# Mutating an antibody Fv against a bacterial transcriptional regulator

The target is a bacterial transcriptional regulator, possibly a single domain of it.

Target sequence: EDQHELALARAPQRASVPLEMIRAQKTSAAAFTLACSVSGLEDKEIYLALGIDAGYFSNIKKGKATLQADLLAQFCEVVGNTIYPEWTAFQVG

Starting Fv, with each chain numbered sequentially: VH: QVQLQETGGGLVQPGASMKLSCKASGFDIKSYTIYWVRQRPGQGLEWVAWISRLGGRTDYNDKVKGRATITRDTSSNTAYLQMSSLTSEDTAVYYCARKDNGIFYWGQGTTVTVSS VL: DIVLTQTPLTLPVSPGQRATISCRASQSVKSKLLNKLQWYQQKPGQPPKLLVYWGSYLESGVPARFSGSGSGTDFTLTIHPVEPEDFATYFCQQNRRYSLTFGGGTKLEIK

Co-folded model of the target and the binder:
Amino acid sequence: EDQHELALARAPQRASVPLEMIRAQKTSAAAFTLACSVSGLEDKEIYLALGIDAGYFSNIKKGKATLQADLLAQFCEVVGNTIYPEWTAFQVG
Amino acid sequence: QVQLQETGGGLVQPGASMKLSCKASGFDIKSYTIYWVRQRPGQGLEWVAWISRLGGRTDYNDKVKGRATITRDTSSNTAYLQMSSLTSEDTAVYYCARKDNGIFYWGQGTTVTVSS
Amino acid sequence: DIVLTQTPLTLPVSPGQRATISCRASQSVKSKLLNKLQWYQQKPGQPPKLLVYWGSYLESGVPARFSGSGSGTDFTLTIHPVEPEDFATYFCQQNRRYSLTFGGGTKLEIK
């Protein structure tokens, strides 16, 4: 599969999450959890597709770990949205 | 523009098979989970089958399991529902739907009538 | 499967009045931060039209007289004021599970 097809197919739909909902998240763990919830995937589907173990995934949701930066693009591809990087970008602006 | 168009409905005899098509326009069908959902006359909606955007996994409603197959063809950007051993219980409008971040976008539907 | 029970089955109202439709789930449809429950409008011969997603979020282009509320297992769609074009069937739908289920529908009828 060529990467342009994957990128186009994974482009966020504008109606999926209001921007204000993203910005209202208080922590990176909450933003991560929101991205997972919006995807409509079960947790197992996400962490298996990412190639990470369930404990690490759980710790990210609990705020005890953070998603490694090198996994960011793959995470957005798996969940089909860019909520998490959008939230992080809002924090530094 | 995003569009789904179902075709392949019509009158069929009991015991026959059918193959419905769902042509996608404006997006790549492989990139979204696709559902077939049906509505019997005067009744509510009922999911029939889905094919996942992650790895092409499939599943079927118990009422059609064993006699239904959902597939997709990226070269024609089309999803298909095949069903065999049709009965009057299968008479319905069949919709395909695209799941986008948990939100569903529907086609116009195609009507299948199973009568003797 | 998560069973969705709608009440009432038929709701006669006059234009200008408030219509209230209930959807109760046999188990919670909340997943993490989101209630995985939608409301649709359907007119004869047409596909379902999305009105509300995730329990209370209004789809773009849907008039503000539609609103959704509730959480977990109990959800409500409110139409106020009812307009002539609103007479249709309304149903809830959950996607907390891949095995989607739908409410049986509520037919909004002119009184």
């Amino acid at each position: 599969e060529d990467q342009h097809e994957l990128a186009l197919a994974r482009a966020p739909q504008r109606a999926s999450v209001p921007l204000e909902m993203i910005r209202a998240q208080k922590t990176s763990a909450a933003a991560f959890t929101l991205a997972c919830s919006v995807s409509g995937l079960e947790d197992k589907e996400i962490y298996l597709a990412l190639g990470i173990d369930a404990g690490y995934f759980s710790n990210i949701k609990k705020g005890k770990a953070t998603l490694q930066a090198d996994l960011l693009a793959q995470f957005c591809e798996v969940v089909g949205n860019t909520i998490y990087p959008e939230w992080t970008a809002f924090q530094v602006g | 523009q995003v569009q789904l168009q179902e075709t392949g409905g019509g009158l069929v005899q009991p015991g026959a098979s059918m193959k419905l098509s769902c042509k996608a326009s404006g997006f790549d069908i492989k990139s979204y989970t696709i559902y077939w959902v049906r509505q019997r006359p005067g009744q509510g909606l009922e999911w029939v089958a889905w094919i996942s955007r992650l790895g092409g996994r499939t599943d079927y409603n118990d009422k059609v399991k064993g006699r239904a197959t959902i597939t997709r063809d990226t070269s024609s950007n089309t999803a298909y529902l095949q069903m065999s051993s049709l009965t009057s219980e299968d008479t319905a409008v069949y919709y395909c739907a695209r799941k986008d971040n948990g939100i569903f976008y529907w086609g116009q539907g195609t009507t299948v009538t199973v009568s003797s | 499967d998560i069973v969705l029970t709608q009440t009432p089955l038929t709701l006669p109202v006059s234009p200008g009045q408030r219509a209230t439709i209930s959807c109760r789930a046999s188990q919670s449809v909340k997943s993490k931060l989101l209630n995985k429950l939608q409301w649709y409008q359907q007119k004869p011969g047409q596909p379902p039209k999305l009105l509300v997603y995730w329990g209370s979020y209004l789809e773009s282009g849907v008039p503000a007289r539609f609103s959704g509320s509730g959480s977990g297992t109990d959800f409500t769609l409110t139409i106020h004021p009812v307009e002539p074009e609103d007479f249709a069937t309304y149903f809830c739908q959950q996607n907390r599970r891949y095995s989607l289920t739908f409410g049986g529908g509520t037919k909004l009828e002119i009184k």

All structures and effects here are computed, so each outcome reflects a prediction and not an assay.

## Trial 1: light-chain position 33

The starting Fv is the first parent, the design that a trial must beat. The mutation is L to Y at light-chain position 33, in CDR-L1, where leucine packs against the helical target residues T33 and L34.

On this prediction, tyrosine would make binding weaker, and the parent stays. The complex cannot be modelled with confidence, so the new contacts are unknown. The ring may be too bulky to sit against the helix.

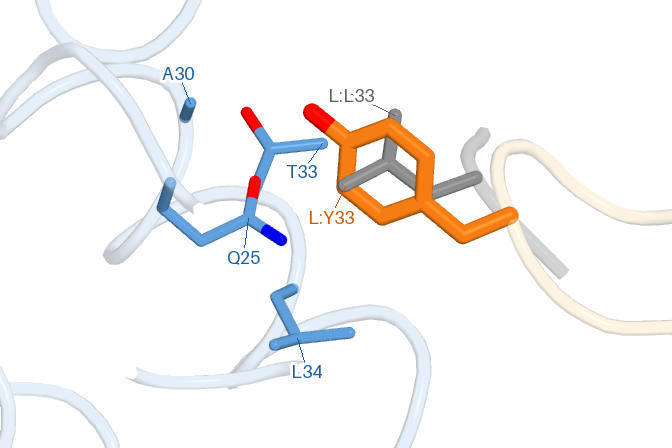
Light-chain L to Y at position 33 near target Q25, A30, T33 and L34, with the old side chain gray, the new one orange and the target blue. Here and below, any dashes link polar atoms that lie close in one sampled model; the text counts only contacts that most of the models share.

## Trial 2: light-chain positions 36 and 98

The light-chain mutations are K to S at position 36 (CDR-L1) and Y to R at position 98 (CDR-L3). K36 hydrogen-bonds to the backbone of target S37, while Y98 packs against target E45 and hydrogen-bonds to it.

When both enter the parent, predicted binding declines, and neither is kept. No reliable pose emerges. Serine may be too short to replace lysine, or arginine may fit less well than the ring, but the effects cannot be separated.

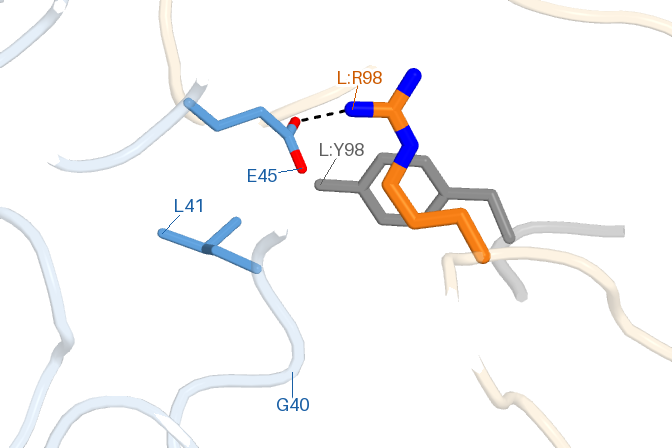
Light-chain Y to R at position 98, with target G40, L41 and E45.

## Trial 3: heavy-chain position 54

The mutation is L to Y at heavy-chain position 54, in CDR-H2. The leucine makes a hydrophobic contact with L41, in a target loop.

According to the structural model, tyrosine decreases binding, so leucine stays. The variant's placement is uncertain. A longer, rigid side chain with a polar tip may suit this spot poorly.

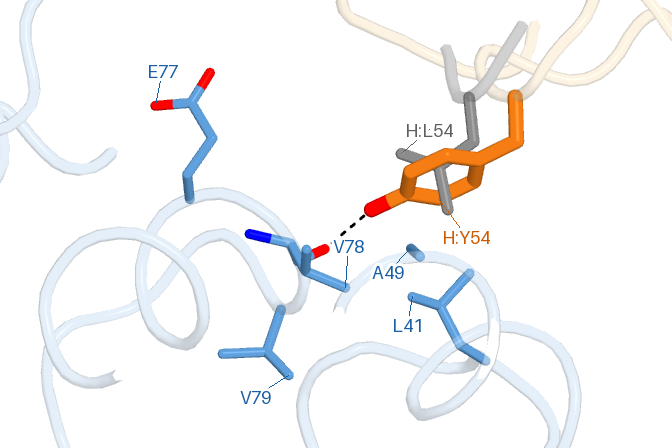
Heavy-chain L to Y at position 54, with target L41, A49, E77, V78 and V79.

## Trial 4: light-chain position 32

The mutation is K to E at light-chain position 32, in CDR-L1. The lysine lies against target T33, C36 and S37 and forms a salt bridge with target D43.

Predicted affinity improves greatly, and this variant becomes the parent. Glutamate still packs on target T33 but now pairs with target K61. That bridge plausibly outweighs the cost of sitting near the negative D43. An existing salt bridge need not be the best one available when both charges are within reach.

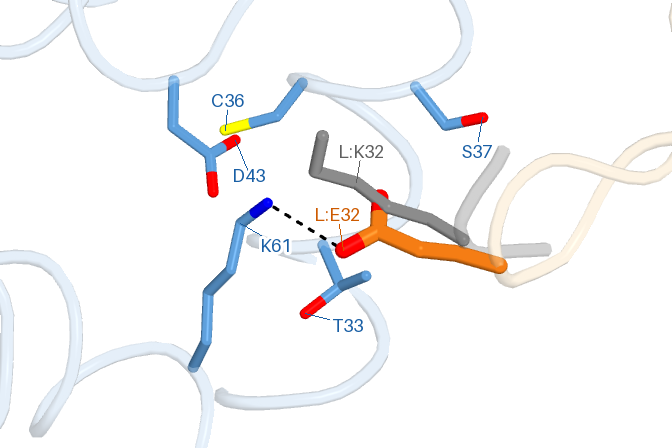
Light-chain K to E at position 32, with target T33, C36, S37, D43 and K61.

## Trial 5: heavy-chain positions 100 and 102

The heavy-chain mutations, both in CDR-H3, are D to E at position 100 and G to S at position 102. D100 packs on target R14 and A15 and hydrogen-bonds to the A15 backbone. G102 only grazes target V38 and S39.

On this prediction, the pair would leave binding about the same, and the parent stands. E100 has no lasting target contact, while S102 hydrogen-bonds to the backbone of target S37, V38 and G40. A loss and a gain may cancel, or both may matter little.

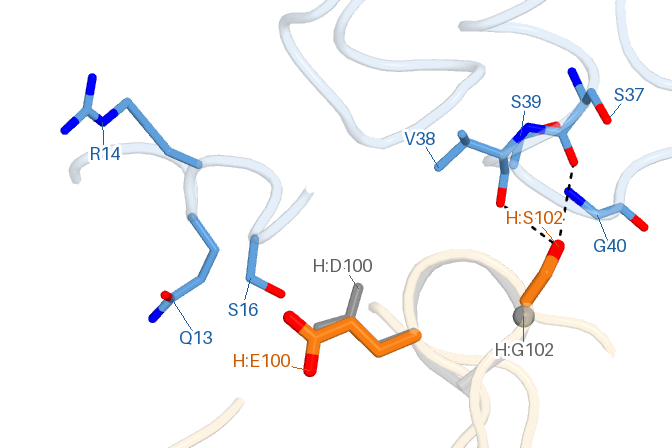
Heavy-chain D to E at position 100 and G to S at position 102, with target Q13, R14, S16, S37, V38, S39 and G40.

## Trial 6: light-chain position 31

The mutation is S to D at light-chain position 31, in CDR-L1. The serine hydrogen-bonds to target S37 through its own backbone.

With aspartate in the parent, predicted binding improves, and the mutation is carried forward. The bond to target S37 now comes from the side chain. A carboxylate is a good acceptor for a serine hydroxyl, which probably anchors the loop more firmly.

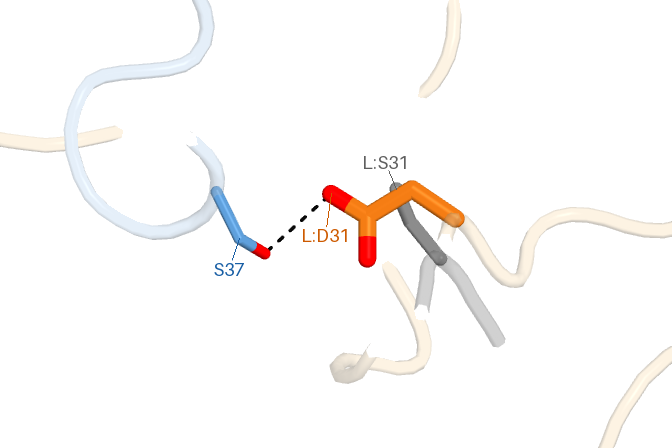
Light-chain S to D at position 31, with target S37.

## Trial 7: heavy-chain position 55 and light-chain position 33

The mutations are G to F at heavy-chain position 55 (CDR-H2) and L to V at light-chain position 33 (CDR-L1). The glycine has no stable target contact, and the leucine rests on target T33 and L34.

According to the structural model, the pair increases binding, and both join the parent. F55 packs on target A49, while V33 keeps leucine's partners and adds target S37. The pose shifts, and heavy-chain N101 regains a hydrogen bond to the target G80 backbone, seen in the starting Fv. New hydrophobic coverage, a closer fit to the helix or both could be responsible, so neither mutation takes the credit alone.

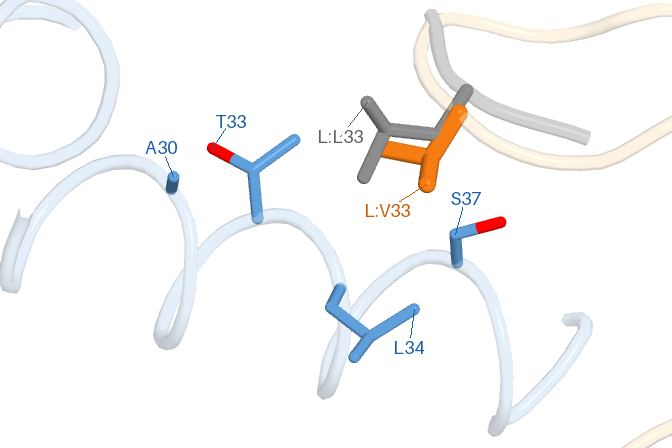
Light-chain L to V at position 33, with target A30, T33, L34 and S37.

## Trial 8: heavy-chain position 28

The mutation is D to S at heavy-chain position 28, in CDR-H1. The aspartate packs against target R10 and forms a salt bridge with it.

Predicted affinity is essentially maintained, and the parent is retained. Serine makes no persistent contact, so the bridge seems to contribute little, perhaps because water competes for the charges.

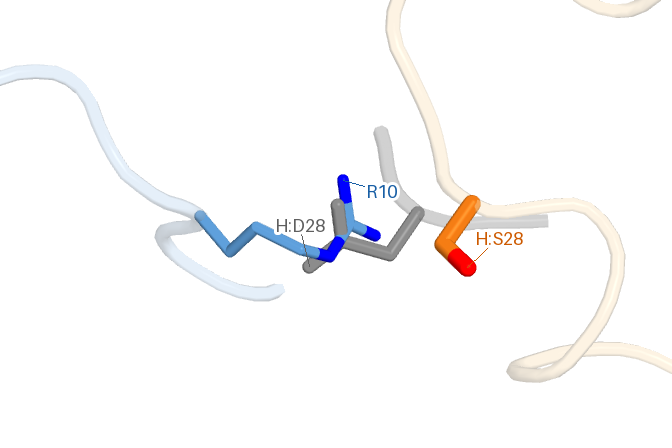
Heavy-chain D to S at position 28, with target R10.

## Trial 9: heavy-chain position 102

The mutation is G to S at heavy-chain position 102, this time alone. In the current parent, the glycine shares a backbone-to-backbone hydrogen bond with target V38.

On this prediction, serine would make little difference to binding, so glycine stays. Serine preserves that bond and adds others to the backbone of target S37, V38 and G40, while heavy-chain D100 picks up packing on target R14. The new bonds may merely replace bonds to water.

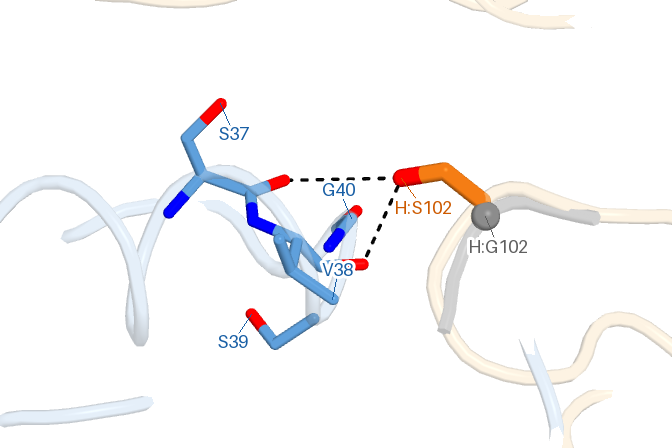
Heavy-chain G to S at position 102, with target S37, V38, S39 and G40.

## Trial 10: light-chain position 31

The mutation is D to L at light-chain position 31, where the aspartate side chain hydrogen-bonds to target S37.

When leucine is introduced, predicted binding declines sharply, and the parent keeps aspartate. Leucine packs on target S37 and G40 but, like the original serine, bonds to S37 only through its backbone. Light-chain E32, L34 and K36 gain contacts around target S37 and V38. However, light-chain V33 leaves target T33, and heavy-chain K99 and N101 lose hydrogen bonds to target G40 and N81, respectively. A hydrophobic group at this polar site appears to unsettle both chains.

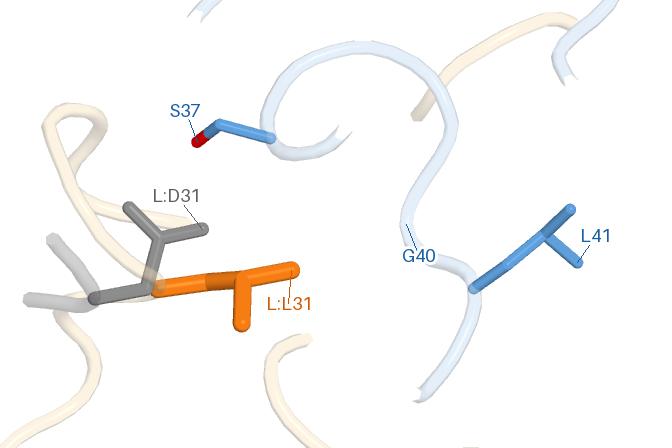
Light-chain D to L at position 31, with target S37, G40 and L41.

## Trial 11: light-chain position 95

The mutation is N to S at light-chain position 95, a CDR-L3 residue with no regular target contact.

According to the structural model, binding is largely unaffected, and the mutation is not kept. Serine does not engage the target either, which likely explains the result.

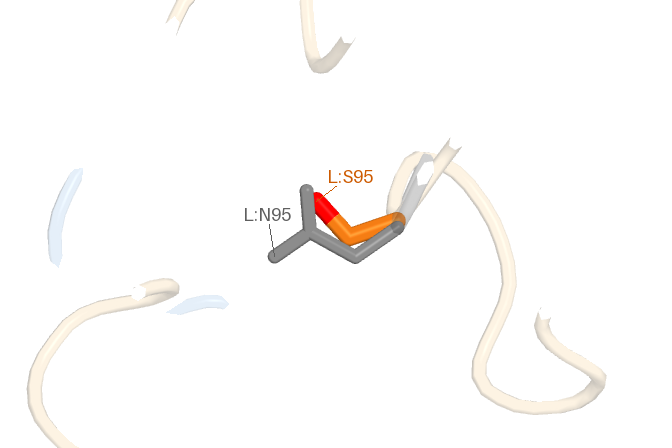
Light-chain N to S at position 95, with no target residue near enough to draw.

## Trial 12: light-chain position 99

The mutation is S to N at light-chain position 99, in CDR-L3. The serine stays clear of the target.

Predicted affinity is about level, and the parent is unchanged. Asparagine also finds no partner, suggesting that this position lies outside the interface even though it neighbours light-chain Y98.

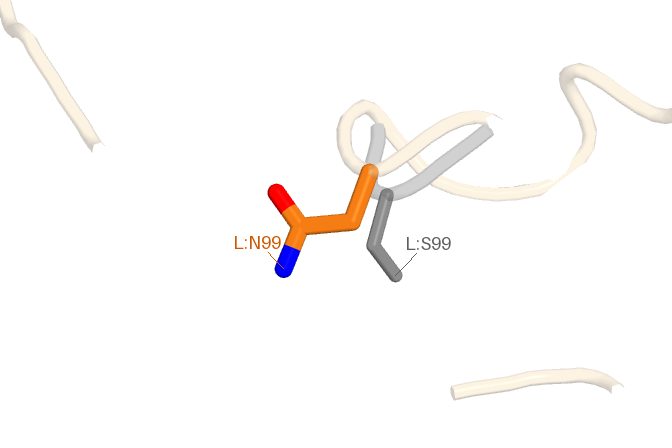
Light-chain S to N at position 99, with no target residue near enough to draw.

## Trial 13: light-chain position 57

The mutation is Y to N at light-chain position 57, in CDR-L2. The ring packs against target P18 and M21.

On this prediction, asparagine would leave binding much as it is, and tyrosine stays. The smaller side chain only brushes those residues, while heavy-chain I103 gains packing on target R14. Either the ring adds little or the new contact compensates.

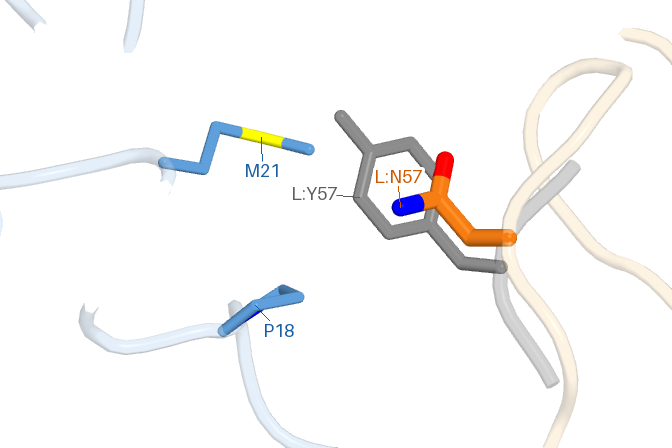
Light-chain Y to N at position 57, with target P18 and M21.

## Trial 14: heavy-chain positions 30 and 102

The heavy-chain mutations are K to S at position 30 (CDR-H1) and G to S at position 102. K30 has no lasting target contact, and G102 bonds backbone to backbone with target V38.

With both in the parent, predicted binding holds steady, and neither is adopted. S30 stays off the target. S102 keeps the backbone bond and adds bonds to the target V38 and G40 backbone, again with no evident benefit.

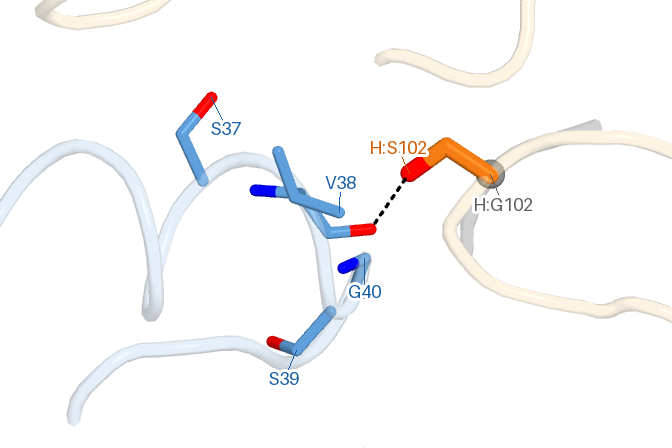
Heavy-chain G to S at position 102, with target S37, V38, S39 and G40.

## Trial 15: light-chain position 57

The mutation is Y to H at light-chain position 57, replacing the ring that rests on target P18 and M21.

According to the structural model, histidine leaves binding about the same, so the parent stands. It packs only on target M21. Together with the asparagine result, this suggests that full coverage of the patch is dispensable.

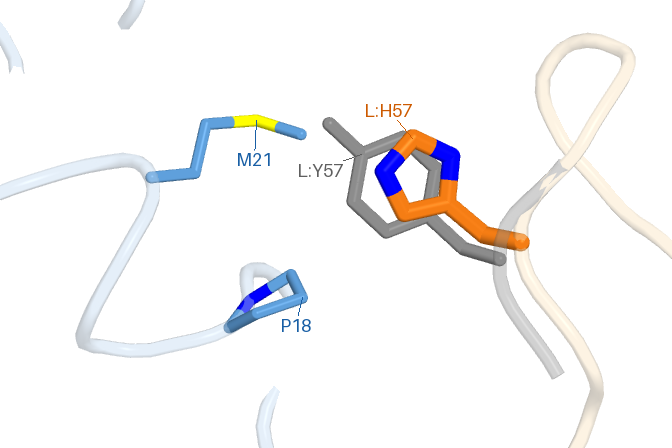
Light-chain Y to H at position 57, with target P18 and M21.

## The resulting design

The best design comes from trial 7. It carries light-chain D31, E32 and V33 and heavy-chain F55. Its modelled interface is confident, and its predicted binding is far better than the starting Fv's.

Final sequence: VH: QVQLQETGGGLVQPGASMKLSCKASGFDIKSYTIYWVRQRPGQGLEWVAWISRLFGRTDYNDKVKGRATITRDTSSNTAYLQMSSLTSEDTAVYYCARKDNGIFYWGQGTTVTVSS VL: DIVLTQTPLTLPVSPGQRATISCRASQSVKDEVLNKLQWYQQKPGQPPKLLVYWGSYLESGVPARFSGSGSGTDFTLTIHPVEPEDFATYFCQQNRRYSLTFGGGTKLEIK

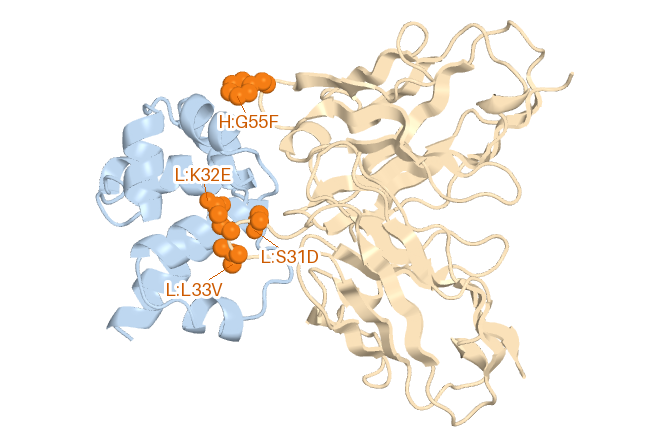
The final complex, with the target pale blue, the Fv pale orange and side chains that differ from the start as orange spheres.

## What the predictions favor

The interface centres on the target helix from T33 to S39 and the loop after it. The predictions favor acidic side chains at light-chain positions 31 and 32, to bond with target S37 and K61. Beside them, light-chain V33 and L34 supply aliphatic packing against the helix. Valine at 33 is favored together with heavy-chain F55, which covers target A49.

Light-chain K36 and Y98, changed only as a pair, and heavy-chain L54 are best retained. Heavy-chain R53, K99 and N101 hydrogen-bond to the target backbone, and light-chain W54 packs on target V38, though none was varied.

The predictions argue against leucine at light-chain 31, a return to lysine at light-chain 32, and tyrosine at light-chain 33 or heavy-chain 54. The substitutions tried at heavy-chain 28, 30, 100 and 102 and light-chain 57, 95 and 99 make little difference, even where they add hydrogen bonds or remove a salt bridge.